Side-chain replacements in a minibinder designed against curlin

The starting design was a 92-residue minibinder modelled against curlin from Microbulbifer sp. A4B17. All structures and effects described here were computed, and none was measured.

Target sequence: MMKNIAPLSAGTALAIISHGAIADSNTATVYQEGISNTATAVQSDPTATNNTIDQTQIGDNNTSYAEQSANSDGGTIIHIQTGDMNNAESYQDNSVGAYIEINQGDNNQYVFTNQSFIDGSSMSITQDGDGQTAIANQVGTANIGNIFQ

Starting binder sequence: SEIEELAEKLREALPDWEVEAKENSFKVELTSKKDPKKKVVIRISRASKYGFGFASDPEGNNVELGKGERPKGKPLITDEFFEKAVEFIRKQ

Predicted starting complex, target first:
């Protein structure tokens, strides 16, 4: 809404109304090495601002899905998959300063992580076996969750 | 879709709640028509092998609504899932 007034043509006036709008400022980074890996990062909700998604896949047939949706501000989702056939899905909504870090080593691992109505809570999940499953739902302020498998 | 079907059933059971299906996000958002501070988010996993569903509110309450093994034909959104969701929302 910031505009400069151009020189006027006769009979026309352009009023410029400016407010200090802040752009969304979300960042998503994907690194893929290997065969048939799929990474999806979604930050398309217009109310999602200042969020970070970082996805790394090294190996084959890994799937990574990360989404920061309605009213997510300053959130971080990190997925690191080193192995094959690992599946990570993480979600944040209605949250400020929410943090998810997923590290899947070896093969056929599954993790589901959701954070809703967070203020400064974190979840860290590490899977180093085969066929491990981790499921986390986190709500609230300054909670710290850790899963080591 | 499972998400839209769940939302429609919730609208029928909870006429005092605004129910919005967010298909691309695998969630349903509910806001009380009588008190806009009362909200519930139902989050459903996308996994093709296992499915998990949770309901959460701004007060820090949450409940697991169900688990599913989709490849074995066991759906995630069952009558029990739905009944747990309605119970959680009515306690708001």

The binder lay with its strands and adjoining loops across a largely aromatic and polar face of the target's strands. Near the center, binder R43 rested on target Y91, F112 and N114 and formed a salt bridge with target D93. Binder F52 and F54 covered target Y110, F112, I135 and N137, while the loop at binder positions 45 to 47 met target Y65, E89, Y91, Y110 and F112. Binder V41, S56 and P58 gathered around target F117, and binder N24, S25 and K27 hydrogen bonded to target Y65, E67 and S69, respectively. Each variant was built from the best design so far and compared with it, and every replacement was in the binder.

Variant 1 combined I44->W + D57->Y. I44, in strand 3, only grazed target Y91 and F112, and D57, in strand 4, was similarly marginal to target F117 and V139. With these replacements, contact with the target was predicted to weaken. Neither ring engaged the target more than the residue it replaced, although binder R46 gained a hydrogen bond to target Y65. The contacts did not explain the decline, and the starting design was kept.

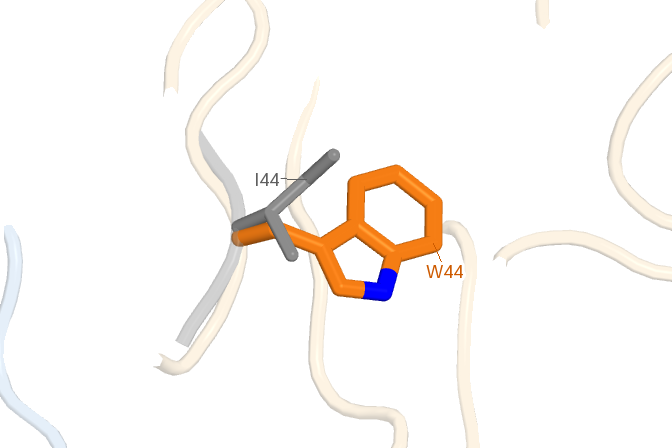
I44->W, with no target residue near enough to draw; in the close-ups, old side chains are gray, new ones orange and target residues blue. Throughout, dashed lines are the polar contacts of just the one model drawn; the text goes by what most predictions agree on, which may be fewer bonds.

Variant 2 carried F52->S + S56->Y, both in strand 4. F52 lay against target Y110 and I135, while S56 touched target F117 and hydrogen bonded to target N137. The model indicated that this variant probably bound much less strongly. No reliable binding arrangement emerged. Serine may have left a hydrophobic patch uncovered, or tyrosine may have crowded a site suited to a small residue.

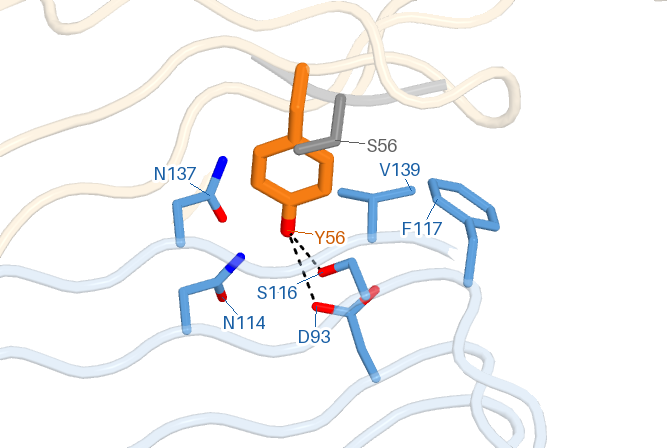
S56->Y beside target D93, N114, S116, F117, N137 and V139.

Variant 3 was K39->F + S45->M. K39, in strand 3, hardly reached target F117, and loop residue S45 sat against target F112. In the prediction, the pair seemed highly unfavorable to binding. The binder could not be placed with confidence. Methionine may have been too long for the space beside target F112, but the new phenylalanine could also have been responsible.

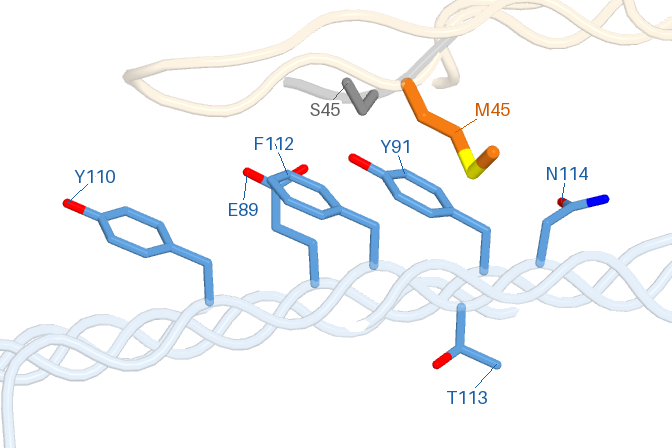
S45->M among target E89, Y91, Y110, F112, T113 and N114.

Variant 4 introduced R46->E + G60->T. Loop residue R46 lay along target Y65 and Y91, with its backbone hydrogen bonded to target E89, while G60 in strand 5 just brushed target V139. Predicted affinity turned out much lower. The position of the binder became uncertain. A negative charge near target E89 was a plausible cause, though threonine might also have strained a backbone shape that glycine allowed.

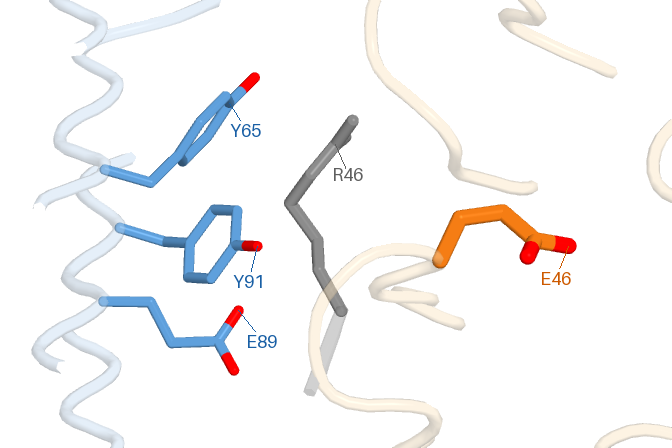
R46->E near target Y65, E89 and Y91.

Variant 5 combined A47->H + F54->V + D57->V. Loop residue A47 touched target Y110 and made a backbone hydrogen bond to target E89. F54, in strand 4, spanned target F112, I135 and N137, and D57 was peripheral. Contact with the target was expected to weaken once all three were applied. H47 kept the alanine's contacts and added a hydrogen bond to target N87, but V54 reached only target N137, and V57 stayed marginal. Binder F52 traded target Y110 for F112, and binder N62 lost target V139. The reduced hydrophobic cover at position 54 probably outweighed the polar gains.

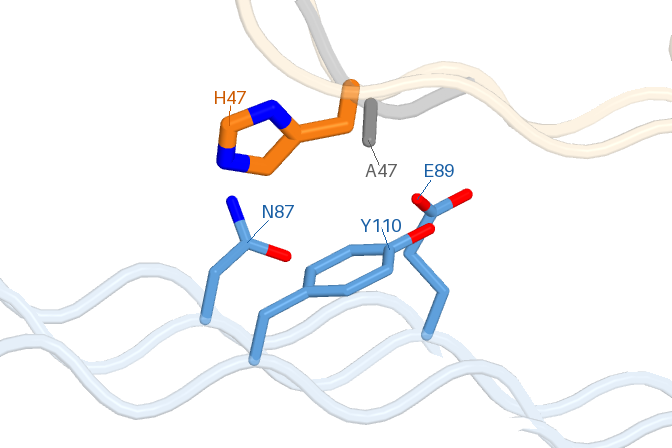
A47->H with target N87, E89 and Y110.

Variant 6 carried V41->Y + S45->R. V41, in strand 3, rested on target F117, and S45 on target F112. This variant was predicted to bind far less strongly. No dependable model of the complex resulted. Both replacements put large side chains where compact ones already met aromatic rings, so crowding at either site was a reasonable explanation.

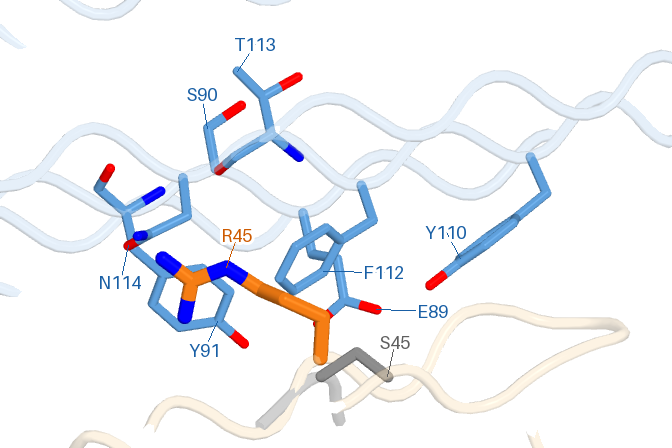
S45->R, laid onto the earlier design's pose, with target E89, S90, Y91, Y110, F112, T113 and N114.

Variant 7 was K27->V + R43->K. K27, in strand 2, hydrogen bonded to target S69. R43, in strand 3, lay on target Y91, F112 and N114, bonding to N114 and pairing with D93. The replacements appeared strongly unfavorable to modelled binding. V27 made no consistent contact, and K43 touched only target Y91 and N114, without the salt bridge or hydrogen bond. Positive charge alone seemed insufficient at position 43: arginine's flat guanidinium group can lie against rings while donating hydrogen bonds in several directions. The lost bond at position 27 may have added to the cost.

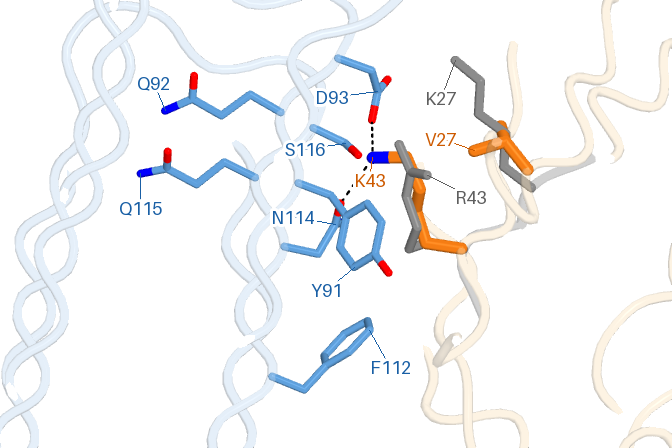
R43->K + K27->V facing target Y91, Q92, D93, F112, N114, Q115 and S116.

Variant 8 introduced S45->N + F54->Q. Both original residues touched target F112, and F54 also covered target I135 and N137. Computed affinity came out far lower. The model found no convincing placement for the binder. Polar amides were probably poor partners for this hydrophobic surface, particularly in place of the phenyl ring, although the two effects were not separated.

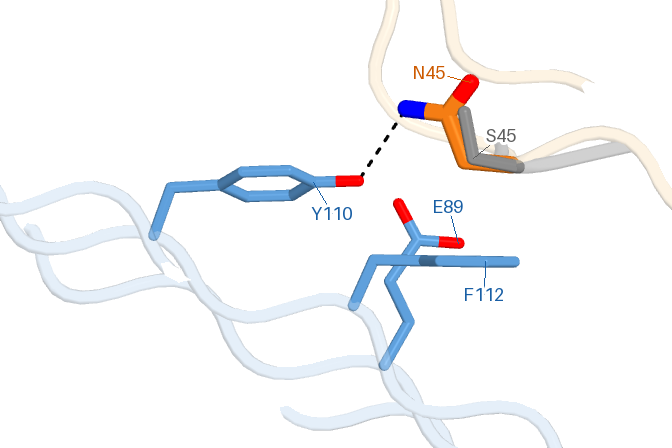
S45->N next to target E89, Y110 and F112.

Variant 9 combined S25->T + F52->H. Loop residue S25 hydrogen bonded to target E67, and F52 lay on target Y110 and I135. With this pair, contact with the target was predicted to strengthen. T25 rested against target E67 without the hydrogen bond, and H52 retained the phenylalanine's partners while also reaching target F112. Binder R43 gained a salt bridge to target E67 and lost its hydrogen bond to target N114. Histidine apparently preserved the flat ring that this site suited, but the gain could not be assigned to either replacement. This variant became the best design so far.

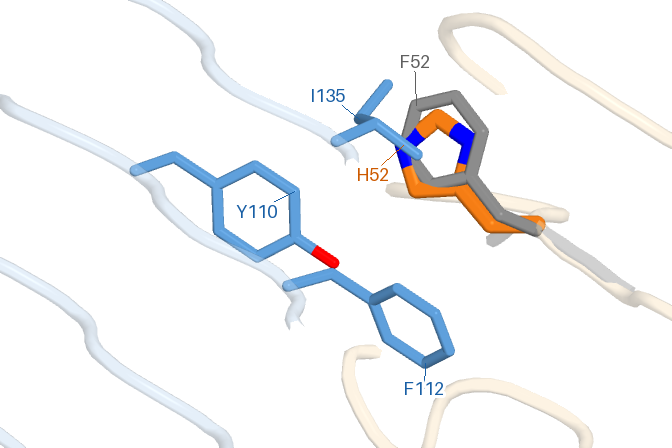
F52->H against target Y110, F112 and I135.

Variant 10 carried V41->A + R46->K + D57->F. V41 touched target F117, R46 engaged target Y65, E89 and Y91, and D57 scarcely met target F117 and V139. By prediction, the variant probably bound much less strongly. Its placement was too uncertain for contacts to be assigned. Alanine may have withdrawn support from target F117, or phenylalanine may have disturbed the end of strand 4; the lysine at least preserved the charge.

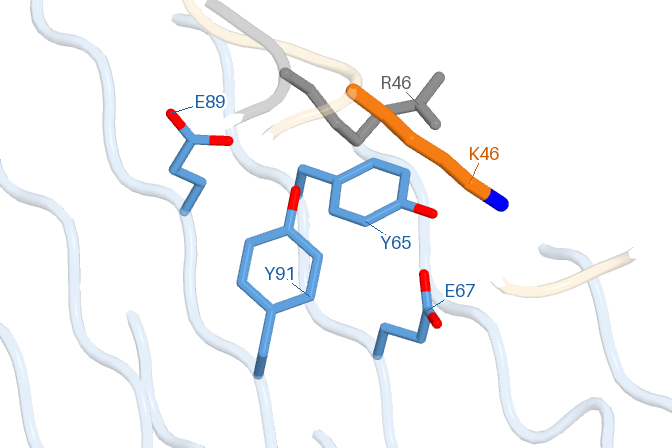
R46->K near target Y65, E67, E89 and Y91.

Variant 11 was F54->Y + P58->D. F54 covered target F112, I135 and N137, and loop residue P58 lay on target F117. Placed in the best design so far, the pair seemed unfavorable to predicted binding. Both new residues kept the same partners, and binder K39 also came to rest on target F117, so lost contacts were not the explanation. The cost may have come from placing a hydroxyl or a carboxylate against nonpolar surface, or from losing proline's rigidity.

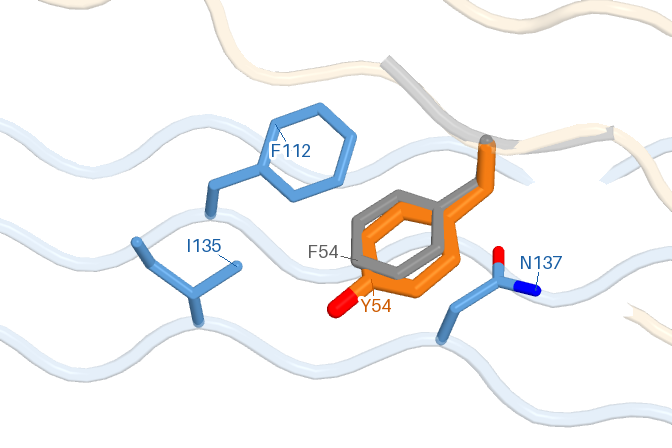
F54->Y over target F112, I135 and N137.

Variant 12 introduced R46->K + A47->S. R46 lay on target Y65 and Y91 with a backbone hydrogen bond to target E89, and A47 touched target Y110. Predicted affinity turned out about the same. K46 kept target Y65 and the bond to E89, but now met Y91 through a backbone hydrogen bond, while S47 stayed on Y110. Elsewhere, binder K22 formed a salt bridge with target D45, and binder K27 and E29 approached target D93, the latter bringing like charges together. These conservative replacements were probably tolerated because the loop bonded through its backbone. The result also suggested that lysine was not the main problem in variant 10. Variant 9 remained the best design so far.

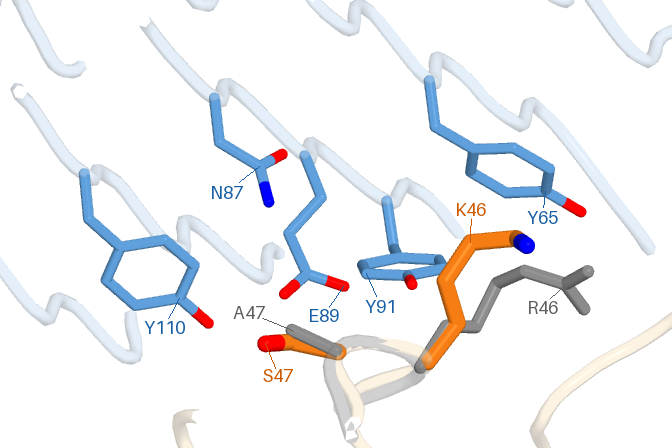
R46->K + A47->S with target Y65, N87, E89, Y91 and Y110.

Variant 13 combined R43->G + A47->E + P58->D. R43 paired with target E67 and lay across target Y91, F112 and N114; A47 touched target Y110, and P58 target F117. Contact with the target was expected to weaken sharply. G43 had no lasting contact, whereas E47 and D58 kept their partners. Binder K27 left target S69 for D93 and N114, and binder S45 lost the hydrogen bonds it had made to target E89 and Y110 in variant 9. Removing the central arginine was the likeliest cause, possibly compounded by the two added negative charges.

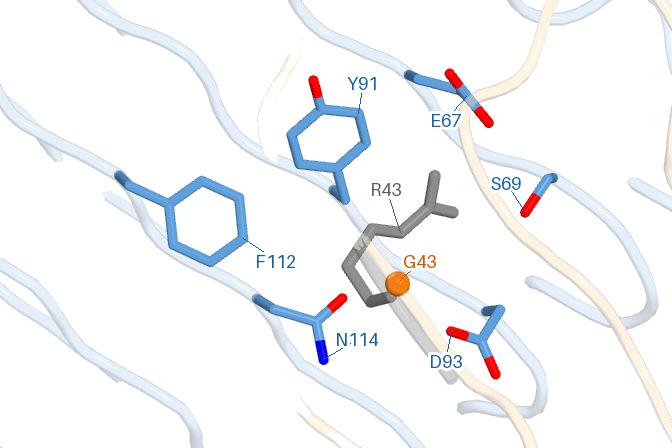
R43->G opposite target E67, S69, Y91, D93, F112 and N114.

Variant 14 carried S45->P + R46->K + A47->S. S45 touched target F112 and hydrogen bonded to target E89 and Y110, R46 engaged target Y65, E89 and Y91, and A47 touched target Y110. The model suggested that this variant bound more strongly. P45 gave up the serine's hydrogen bonds but stayed on target F112. The K46 backbone bonded to target E89 and Y91, and the S47 backbone to E89. Binder F26 settled onto target Y65 and Y91, and binder R43 regained its bond to target N114. Because variant 12 differed only in lacking the proline, the gain could be traced to S45->P in this setting. Its compact ring may have held the loop in a shape suited to backbone bonding. All three replacements were carried forward.

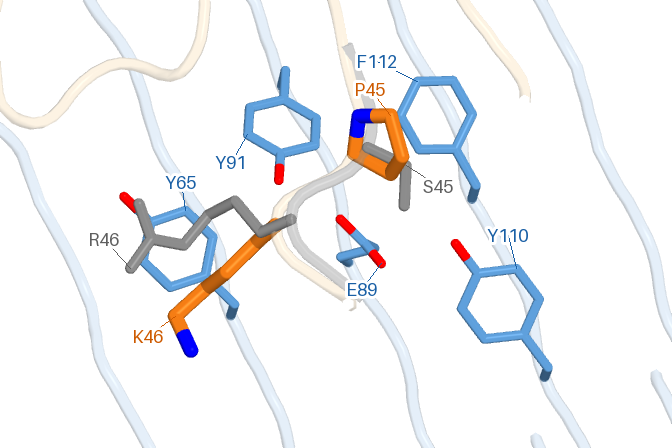
R46->K + S45->P against target Y65, E89, Y91, Y110 and F112.

Variant 15 was S56->L + P58->F. Both original residues touched target F117, and S56 also hydrogen bonded to target N137. The computed effect on binding was strongly unfavorable. L56 touched target F117, N137 and V139 but could not supply the hydrogen bond. F58 remained on target F117, and binder N62 lost target V139. The added bulk probably disturbed a close fit, consistent with the tyrosine at position 56 in variant 2.

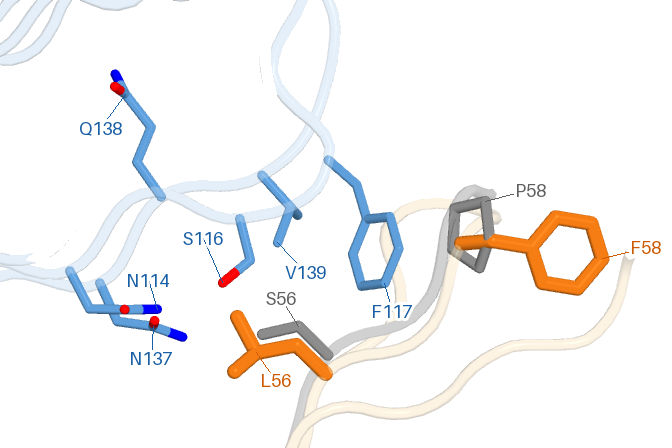
S56->L + P58->F around target N114, S116, F117, N137, Q138 and V139.

Variant 16 introduced F54->H + P58->Q. F54 lay across target F112, I135 and N137, and P58 against target F117. Modelled affinity turned out far lower. No trustworthy arrangement of the complex was obtained. Both sites had become more polar, as in variant 11, which suggested that at least one depended on nonpolar contact.

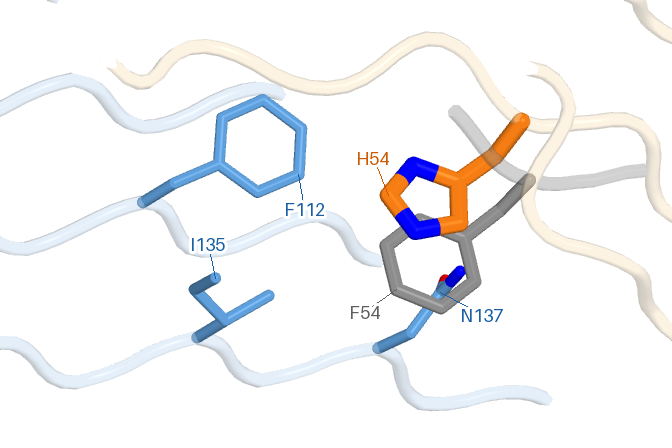
F54->H beside target F112, I135 and N137.

Variant 17 combined T25->S + H52->F, restoring the starting residues at both positions. T25 rested on target E67 and S69, while H52 touched target Y110, F112 and I135 and hydrogen bonded to Y110. When the pair was applied, contact with the target was predicted to strengthen. S25 recovered its hydrogen bond to target E67, and F52 covered the same residues as the histidine, without the bond to Y110. The opposite exchange had been favored in variant 9, so the preference may have depended on the altered loop at positions 45 to 47; the contacts did not settle this. Both replacements were kept.

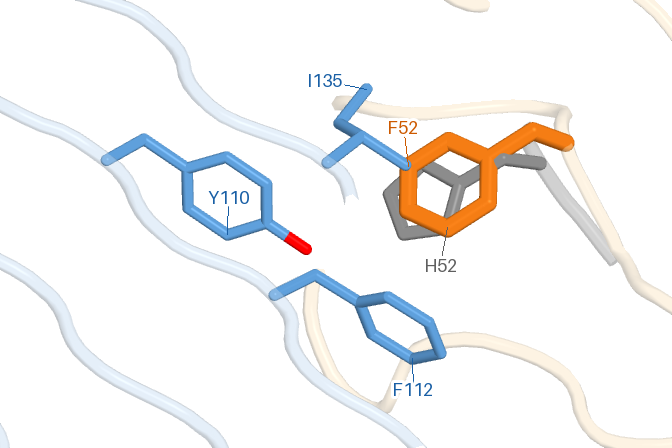
H52->F against target Y110, F112 and I135.

Variant 17 was the best design overall. It differed from the start only by S45->P + R46->K + A47->S, yet its predicted binding was far better and its interface was modelled with confidence.

Final binder sequence: SEIEELAEKLREALPDWEVEAKENSFKVELTSKKDPKKKVVIRIPKSSKYGFGFASDPEGNNVELGKGERPKGKPLITDEFFEKAVEFIRKQ

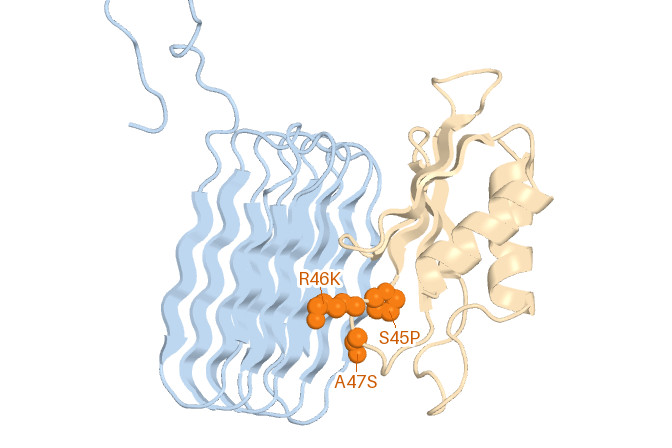
The whole final complex, with the target in pale blue, the binder in pale orange and side chains that differ from the start as orange spheres.

For this target, the predictions favored a central arginine at binder position 43, lying on target Y91, F112 and N114 and pairing with a nearby carboxylate. They favored phenylalanine at position 54 and a flat ring at position 52 over target Y110, F112, I135 and N137. In the loop, the preference was for proline at position 45, a positive residue at 46 and a small one at 47, with the backbone bonding to target E89 and Y91. Compact V41, S56 and P58 suited target F117, with the serine also bonding to target N137. Binder S25 and K27 supplied hydrogen bonds to target E67 and S69, and binder F26 and Y50 extended the aromatic contact to target Y65 and T133.

The predictions disfavored variants that removed R43, made position 54 smaller or more polar, put bulky side chains at 45 or 56, changed V41 or P58, or added negative charge near target E89. Hydrophobic residues at the peripheral position 57 brought no evident benefit. Because these replacements were made in combination, the individual preferences remained inferences.